# A nanobody on the strands and helix of a lipoate–protein ligase

The surface covered by the binder was a run of β-strand residues, partly aromatic and partly small or polar, bordered by a helix bearing acidic side chains. It belonged to a lipoate–protein ligase from the TACK group, and the sequence used may be one domain of that protein. The binder was a nanobody (VHH) of 120 residues. All structures and effects on binding described here were computed, and none was measured.

Target sequence: MRRTSMGKTLKVEMTMNVSEGRIVNVTISGDFFAYPSETLEELELEIRGKTVEEALKIIDDYEGRVKLVGASLQDVKQLIQQAGREKPDRKSPA

Starting nanobody: QVQLQESGGGLVQAGGSLRLSCAASGSISSINGMGWYRQAPGKEREFVAGIASRGDSIYADSVKGRFTISRDNDTVYLQMNSLKPEDTAVYYCAAQEFRPNGPNKLKEYWGQGTQVTVSS

The predicted pose of the binder on its target:
């Protein structure tokens, strides 16, 4: 199921296998400069197949390996957490 | 397609200053950030400075306090002060765009480079 989380300068689009609680795909985009640019793609690929909790640890490993200007990897973590919490919400009376 | 054109390189004595310019043209509305890299002979290309579309900037530690990145419309500048012989390199401008319909990659555009030579 596809999820989108947005901040001021950052967008995360995430597809999840809800029954397994695992990330199928993630795209990180926004108004930022990334250095090195290929390392951001590597991060996106490494997150595939992981739970949200595992993805957050992977992003921590990328601190110091990729720098974002205008955004941060902490912002990415927050948006991924938000996207994970946006499972179909069982609102009270339907 | 984005095209980048650099200018302002040259020979300068240690302690001197240079200002590099990089003009972007073409389909520039999708560019999210721009930056400067450099490559000295026998070394890997290294990051120098970057600037996001909103003006936030970052510098490599080796140039903090001496170099300033700035942006004026479609042109990015690198003001280089207190130049040292170890700043001698080819300086490259780069621009980044998120592709609307492709693999999950930044598209990165590069200038041809401009030589900066700092003599002692």
């Amino acid at each position: 199921m596809r999820r989108t989380s947005m901040g001021k300068t950052l967008k995360v689009e995430m597809t999840m296998n809800v029954s397994e609680g695992r990330i199928v795909n993630v795209t990180i985009s926004g108004d930022f400069f990334a250095y090195p640019s290929e390392t951001l793609e590597e991060l996106e690929l490494e997150i595939r197949g992981k739970t949200v909790e595992e993805a957050l640890k992977i992003i921590d490993d990328y601190e110091g390996r990729v720098k974002l200007v205008g955004a941060s990897l902490q912002d990415v973590k927050q948006l991924i957490q938000q996207a994970g919490r946006e499972k179909p919400d069982r609102k009270s009376p339907a | 397609q984005v095209q980048l054109q650099e200018s302002g390189g040259g020979l300068v004595q240690a302690g001197g200053s240079l200002r590099l310019s990089c003009a972007a043209s073409g389909s520039i509305s999708s560019i999210n950030g721009m930056g400067w890299y450099r490559q000295a002979p026998g070394k890997e290309r290294e990051f120098v400075a970057g600037i996001a579309s909103r003006g936030d900037s970052i510098y490599a530690d080796s140039v903090k306090g001496r170099f300033t990145i700035s942006r004026d419309n479609d042109t990015v500048y690198l003001q280089m002060n207190s130049l040292k012989p170890e700043d001698t390199a080819v300086y490259y401008c780069a621009a980044q765009e998120f592709r609307p319909n492709g693999p999950n990659k930044l598209k990165e555009y590069w200038g041809q480079g401009t030589q900066v030579t700092v003599s002692s």

Numbering runs sequentially along each chain, without an antibody scheme. At the start, the nanobody's CDR1 loop met the target's Gly30 and Asp31, and its framework covered Phe33 and Tyr35. CDR2 lay near the target's Val69, while CDR3 stretched from the strands to the helix.

Each candidate carried mutations in the nanobody and was compared with the template, the best design up to that point. Mutations were carried forward only when a candidate became the template.

## The aromatic strand and the adjoining helix

With p.Ala52Lys + p.Gln96Lys, predicted binding was much weaker. In the template, Ala52 of CDR2 rested on the target's Val69, and Gln96 of CDR3 lay against Phe33 and Ala34, hydrogen-bonding to the latter's backbone. The candidate could not be placed reliably. Long, charged lysines plausibly suited these largely nonpolar sites poorly, though either could have been responsible.

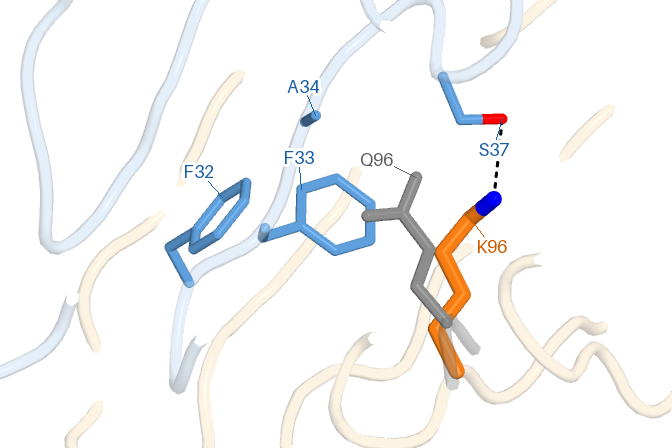
The p.Gln96Lys site near target Phe33 and Ala34, with the old side chain gray, the new one orange and target residues blue. These views use one predicted model apiece and draw its polar contacts as dashes; the text goes by what most predictions agree on, which may be fewer bonds.

The combination p.Ser53Arg + p.Lys105Arg + p.Leu106Trp left predicted binding about the same. Arg53 in CDR2 formed a salt bridge with the target's Asp31. In CDR3, position 105 exchanged contact with the target's Glu41 for Thr27 and a salt bridge to Glu44, while position 106 moved from Ser37 to Phe32 and Leu40. Exposed charge pairs often repay little of the cost of shedding water, which may explain the lack of gain.

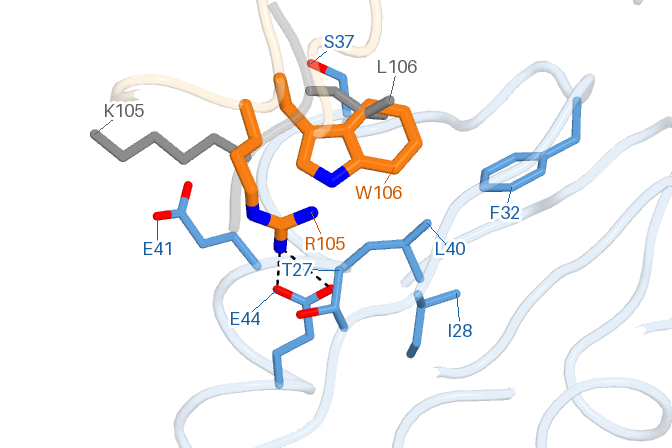
Mutations p.Leu106Trp and p.Lys105Arg beside target Thr27, Phe32, Leu40 and Glu44.

Predicted binding became stronger with p.Asn32Ser + p.Asn101Gly, and this candidate became the template. Asn32 in CDR1 had hydrogen-bonded to the target's Asp31 and the backbone of Gly30; the shorter serine bonded to the backbone of Phe32. Position 101 in CDR3 made no lasting contact before or after. A closer CDR1 fit or a freer CDR3 turn could each have helped.

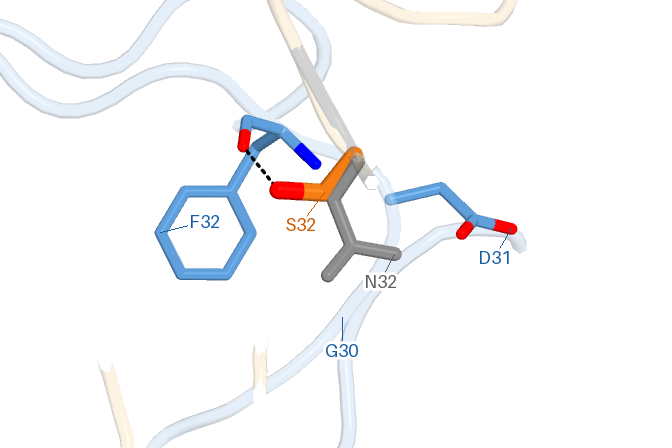
Mutation p.Asn32Ser beside target Gly30, Asp31 and Phe32.

The pair p.Arg54Asn + p.Phe98Trp gave stronger predicted binding and became the template. Phe98 in CDR3 had touched the target's Ser29, Gly30, Phe32 and Leu40. The larger indole extended to Ala34, Ser37 and Glu41, apparently filling the space between strand and helix, and the residue's backbone hydrogen-bonded to that of Gly30. Nearby, the binder's Pro100 gained contact with target Ser29, and Gly101 a backbone hydrogen bond to Glu13. Asn54 in CDR2 gave up the arginine's contact with target Thr9, and its share in the outcome was not isolated.

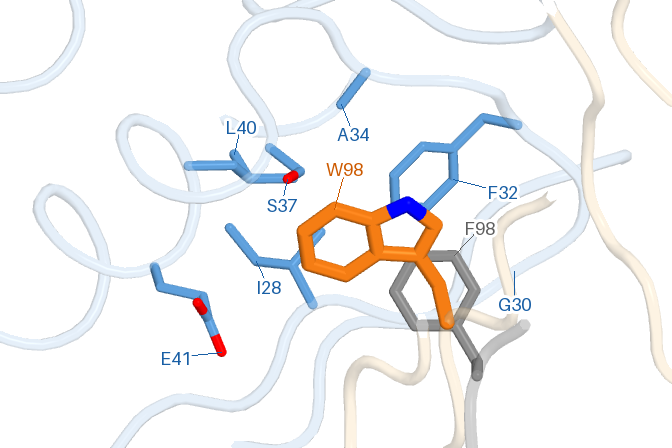
Mutation p.Phe98Trp among target Gly30, Phe32, Ala34, Ser37, Leu40 and Glu41.

## The rim near Gly70 and the strand–helix junction

For p.Asp56Glu + p.Asn104Pro, predicted binding was essentially unchanged. Asp56 in CDR2 had only grazed the target's Val69 and Gly70, whereas the longer glutamate hydrogen-bonded to the Gly70 backbone. Position 104 in CDR3 had no persistent partner in either form. An extra bond at the rim, where water competes, seemed to be worth little.

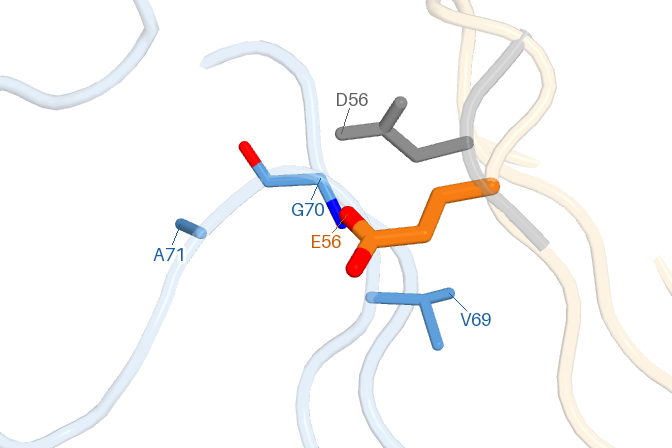
Mutation p.Asp56Glu beside target Val69 and Gly70.

Much weaker predicted binding followed p.Gly33Asn + p.Trp98Ile. Isoleucine touched only the target's Gly30 and Asp31, giving up the indole's reach to the helix, while Asn33 in CDR1 pressed on target Phe33, which glycine had merely skimmed. The nanobody shifted, and its Ser32 lost the bond to the target's Phe32 backbone. Lost filling and added crowding may both have contributed.

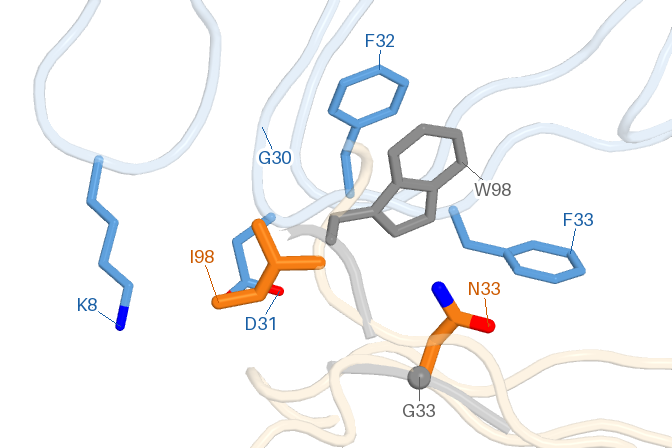
Mutations p.Trp98Ile and p.Gly33Asn near target Gly30, Asp31, Phe32 and Phe33, with the old binder laid onto the new pose.

The candidate p.Ile51Leu + p.Glu108Tyr was predicted to bind far more weakly. Ile51 in CDR2 had been marginal to the interface, and Glu108 in CDR3 had hydrogen-bonded to the target's Ser37. No dependable arrangement of the complex emerged, so contacts could not show whether the bulky ring or the rebranched CDR2 side chain was the cause.

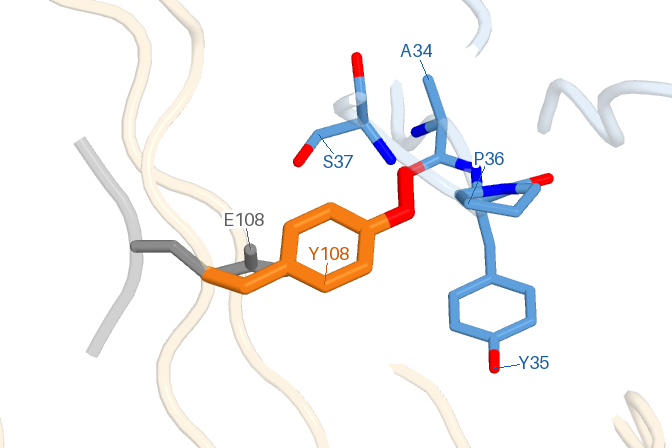
Mutation p.Glu108Tyr near target Ala34, Tyr35, Pro36 and Ser37.

With p.Asp56Val + p.Gly101Tyr, predicted binding weakened. Valine brushed the target's Val69 and Gly70 as lightly as aspartate had. Tyr101 found no stable partner and lost glycine's backbone hydrogen bond to target Glu13, suggesting that this CDR3 turn benefited from glycine's conformational freedom.

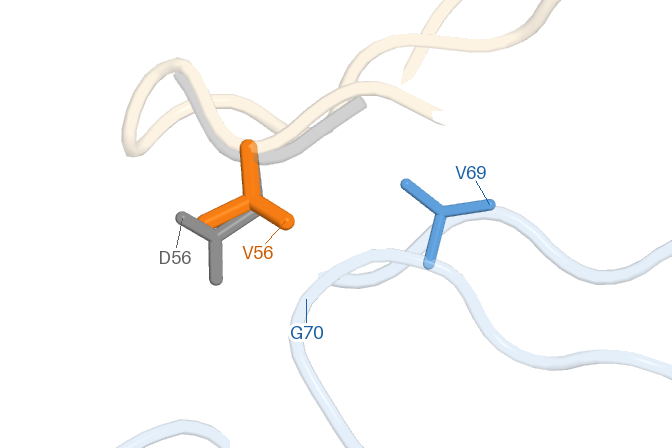
Mutation p.Asp56Val beside target Val69 and Gly70.

Little changed in predicted binding with p.Ser53Gln + p.Ile58Leu + p.Gly102Tyr. In CDR2, Gln53 made fuller contact with the target's Asp31, and Leu58 kept isoleucine's contacts with Lys67 and Val69. Tyr102 in CDR3 reached target Asn25, where glycine had had no partner. However, the binder's Trp98 lost its hold on Gly30 and Glu41, and Pro100 left Ser29, so gains and losses may have cancelled.

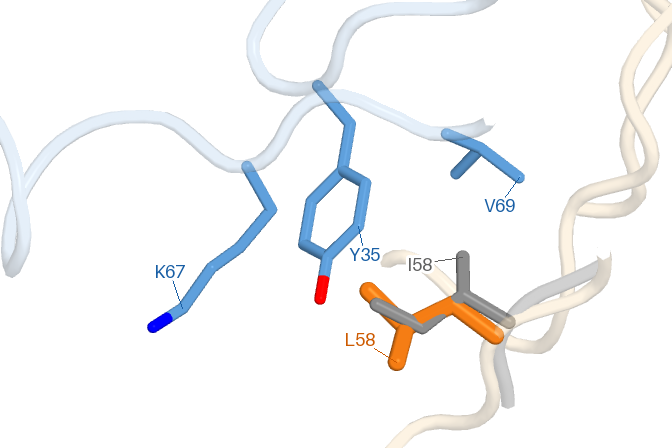
Mutation p.Ile58Leu beside target Tyr35, Lys67 and Val69.

## The surface around Phe32 and Phe33

Predicted binding was far weaker for p.Gly35Ser + p.Trp98Phe. Ser35 in CDR1 added contact with the target's Phe33, but the smaller ring at 98 no longer reached Ala34, Ser37 or Glu41, and the backbone bond to Gly30 vanished. The binder's Pro100 and Gly101 also lost their partners, and its Glu108 approached the like-charged target Glu38. Tryptophan may thus have been positioning the surrounding loop as well.

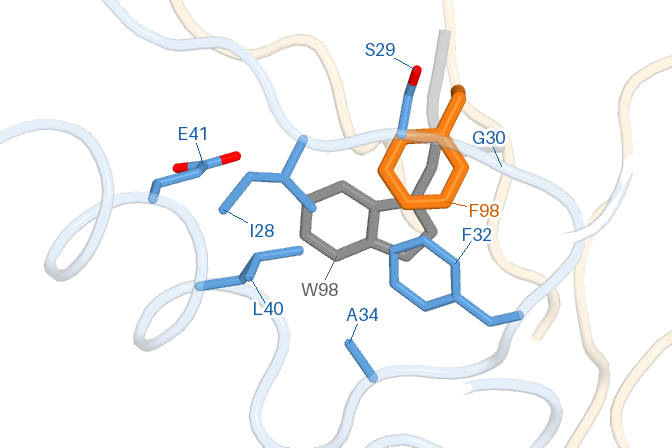
Mutation p.Trp98Phe among target Ser29, Gly30, Phe32, Ala34, Leu40 and Glu41.

The pair p.Gly33Asn + p.Arg99Gly made predicted binding weaker. Position 99 in CDR3 stayed peripheral. Asn33 hydrogen-bonded to the target's Asp31 and lay against Phe32 and Phe33, but its neighbor Ser32 lost the bond to the Phe32 backbone, as it had with this asparagine before. The new contacts seemed to displace a useful one, although glycine at 99 might also have loosened CDR3.

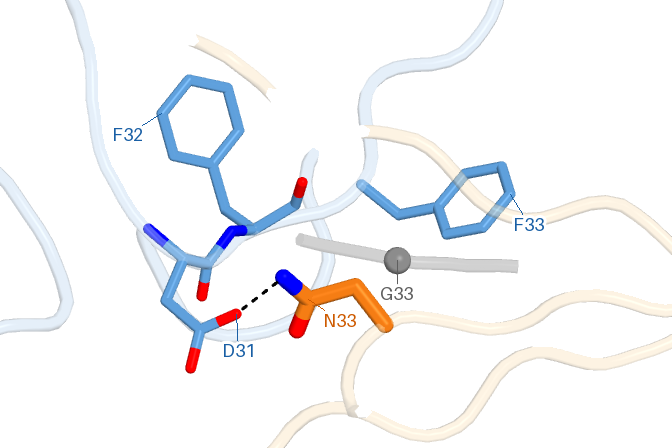
Mutation p.Gly33Asn against target Asp31, Phe32 and Phe33.

A large weakening of predicted binding came with p.Ser57Thr + p.Trp98Tyr. Position 57 in CDR2 remained at the fringe of the target's Val69. Tyrosine kept contact with target Phe32, Ala34 and Leu40 and hydrogen-bonded to the Ser37 backbone, but lost Ser29, Glu41 and the bond to Gly30. A hydroxyl apparently could not replace the breadth of the indole.

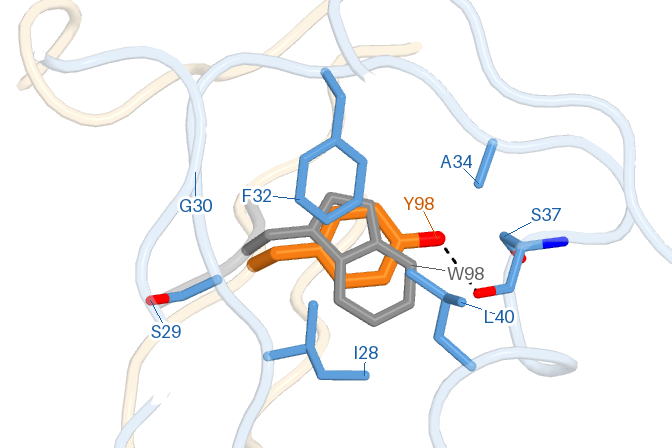
Mutation p.Trp98Tyr among target Ser29, Gly30, Phe32, Ala34, Ser37 and Leu40.

The combination p.Gly33Leu + p.Asn54Ser + p.Ile58Gly was predicted to bind much more weakly. Its placement on the target was uncertain, so any explanation rested on the template. Leucine added bulk where glycine sat beside the target's Phe32 and Phe33, and Gly58 removed the side chain covering Lys67 and Val69. Asn54 had scarcely reached the target.

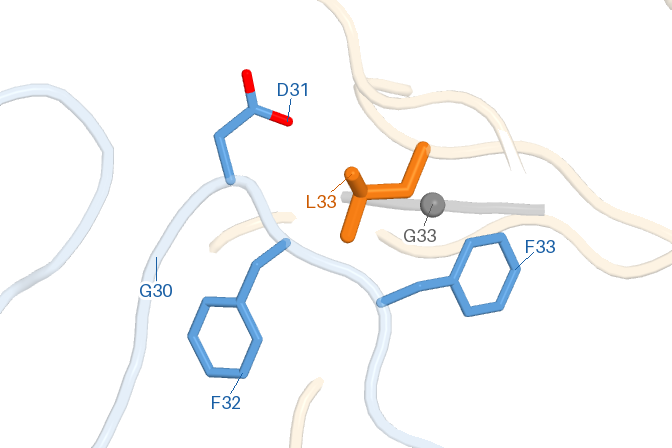
Mutation p.Gly33Leu near target Gly30, Asp31, Phe32 and Phe33.

For p.Ser32Glu + p.Ile51Met + p.Pro100Gly, predicted binding was again far weaker. Glu32 brought a negative charge close to the target's Asp31 and lost serine's bond to the Phe32 backbone. Gly100 gave up proline's contact with target Ser29, while Met51 stayed as marginal as isoleucine. Repulsion and a slacker CDR3 were both plausible causes.

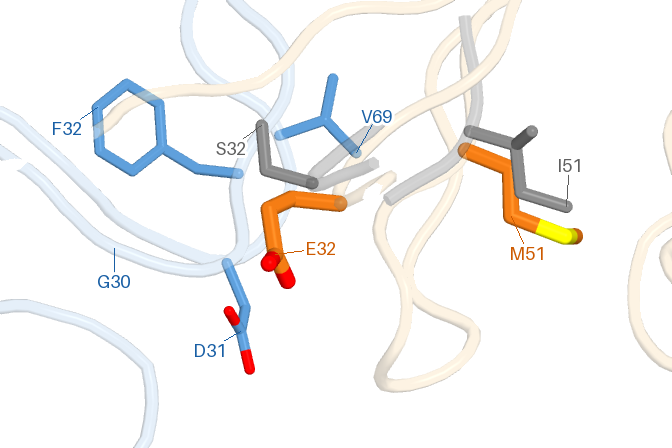
Mutations p.Ser32Glu and p.Ile51Met near target Gly30, Asp31, Phe32 and Val69.

## The strand at Asn25 and Ser29, and the Val69 patch

The CDR3 mutations p.Arg99Ser + p.Gly102Tyr + p.Glu108Val strengthened predicted binding, and all three entered the template. Tyr102 lay against the target's Asn25 and hydrogen-bonded to it, where glycine had offered nothing. Val108 gave up the bond to target Ser37 but removed a negative charge near the acidic helix, and Ser99 stayed peripheral. The binder's Ser32 moved its hydrogen bond to the Gly30 backbone. Tyr102 had appeared earlier without a net gain, so it could not take sole credit.

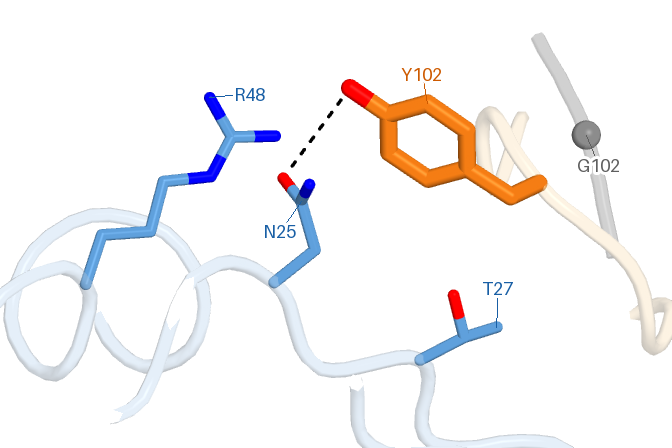
Mutation p.Gly102Tyr beside target Asn25, Thr27 and Arg48.

With p.Gly33Val + p.Tyr102His, predicted binding was much weaker. No trustworthy model of the complex resulted. Branched valine may have crowded the target's Phe32 and Phe33, consistent with the other replacements of Gly33, and the shorter histidine may have missed tyrosine's contact with Asn25.

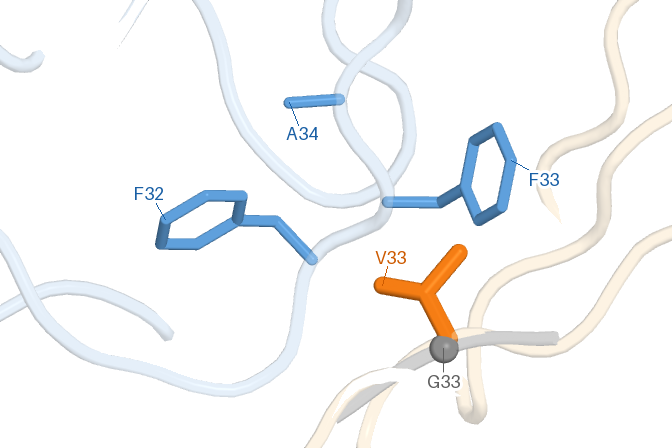
Mutation p.Gly33Val near target Phe32, Phe33 and Ala34, with the variant laid onto the earlier design's pose.

The pair p.Asp56Phe + p.Pro100Arg also weakened predicted binding greatly, and the nanobody's position was unresolved. Asp56 had been at the edge of the interface, whereas Pro100 had rested on the target's Ser29. Arginine would remove proline's backbone constraint and bring a positive charge toward target Lys11, but a contribution from the bulky Phe56 could not be excluded.

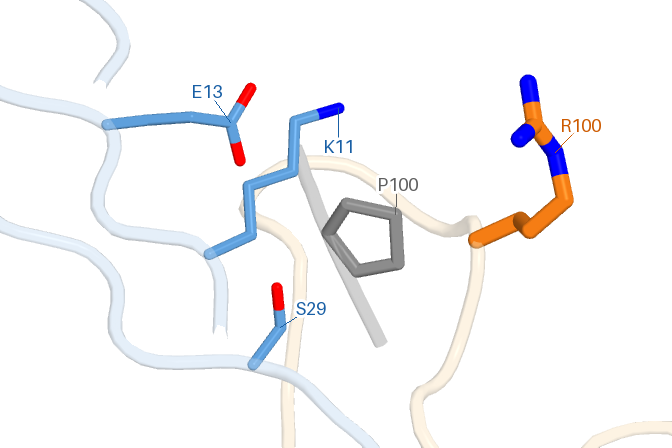
Mutation p.Pro100Arg near target Lys11, Glu13 and Ser29, with the variant laid onto the earlier design's pose.

Far weaker predicted binding resulted from p.Trp98Phe + p.Tyr102Ser. Phenylalanine again fell short of the target's Ala34, Ser37 and Glu41, and Ser102 lost Asn25. Between them, the binder's Pro100 lost contact with target Ser29, and Gly101 its bond to Glu13. This stretch of CDR3 appeared to hold or release as a unit.

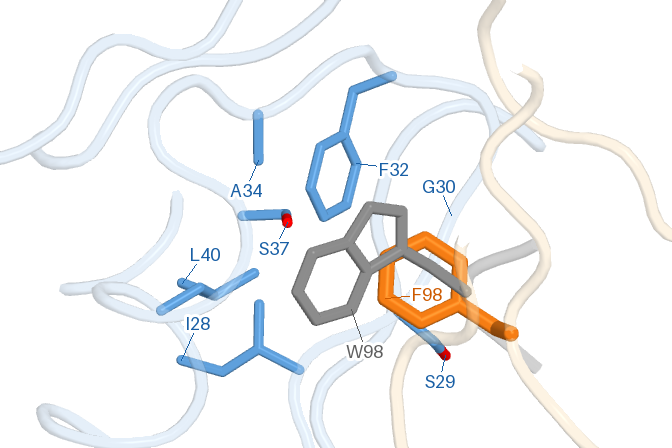
Mutation p.Trp98Phe among target Ser29, Gly30, Phe32, Ala34, Ser37 and Leu40.

The CDR2 combination p.Ala52Gly + p.Ser57Gln + p.Ile58Leu gave much weaker predicted binding. Leu58 retained the target's Lys67 and Val69, and position 57 stayed marginal. Gly52 lacked the methyl group that had rested on target Phe32 and Val69. Since Leu58 had been tolerated earlier, that loss was the likeliest cause, though it was not isolated.

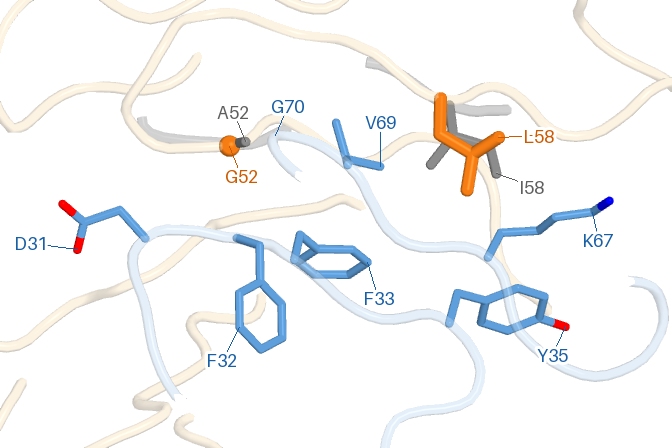
Mutations p.Ile58Leu and p.Ala52Gly near target Phe32, Tyr35, Lys67 and Val69.

## The assembled interface

The best design carried p.Asn32Ser + p.Arg54Asn + p.Phe98Trp + p.Arg99Ser + p.Asn101Gly + p.Gly102Tyr + p.Glu108Val. Its predicted binding was far stronger than that of the starting nanobody, and its interface was modelled with moderate confidence.

Final nanobody: QVQLQESGGGLVQAGGSLRLSCAASGSISSISGMGWYRQAPGKEREFVAGIASNGDSIYADSVKGRFTISRDNDTVYLQMNSLKPEDTAVYYCAAQEWSPGYPNKLKVYWGQGTQVTVSS

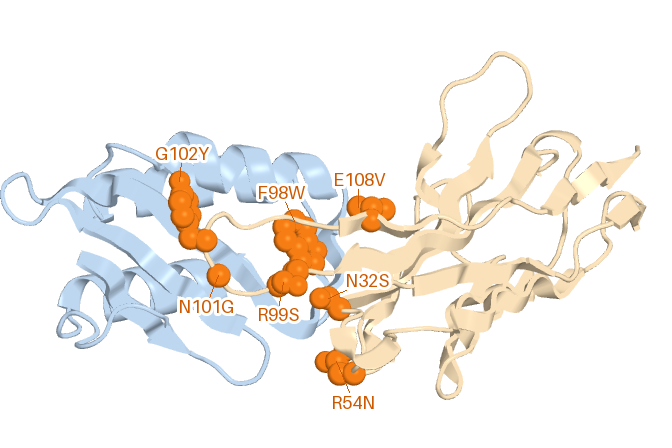
The whole final complex, with the target pale blue, the binder pale orange and side chains that differ from the start as orange spheres.

Although mutations were always tested in groups, the predictions most consistently favored tryptophan at binder position 98, spanning the target's Ser29 and Phe32 on the strand side and Leu40 and Glu41 on the helix. Beyond it, they favored rigid Pro100 on target Ser29, Gly101 with its backbone bonded to Glu13 and Thr27, and Tyr102 against Asn25.

Along the target's Gly30 to Phe33, the predictions favored small binder residues: serine at 32 for backbone hydrogen bonding and glycine at 33. Alanine at 52 and an aliphatic side chain at 58 suited the Val69 patch. The binder's Tyr37, Phe47 and Gln96 covered target Phe33, and Leu106 met the helix; the two framework aromatics were never varied.

The predictions disfavored candidates with a smaller side chain at 98, any tested replacement of Gly33 or Pro100, lysines at 52 and 96, or an acidic residue at 32 facing the target's Asp31. Added salt bridges and hydrogen bonds at the rim did not reliably strengthen predicted binding, and close fit around the target's Phe32 appeared to matter more.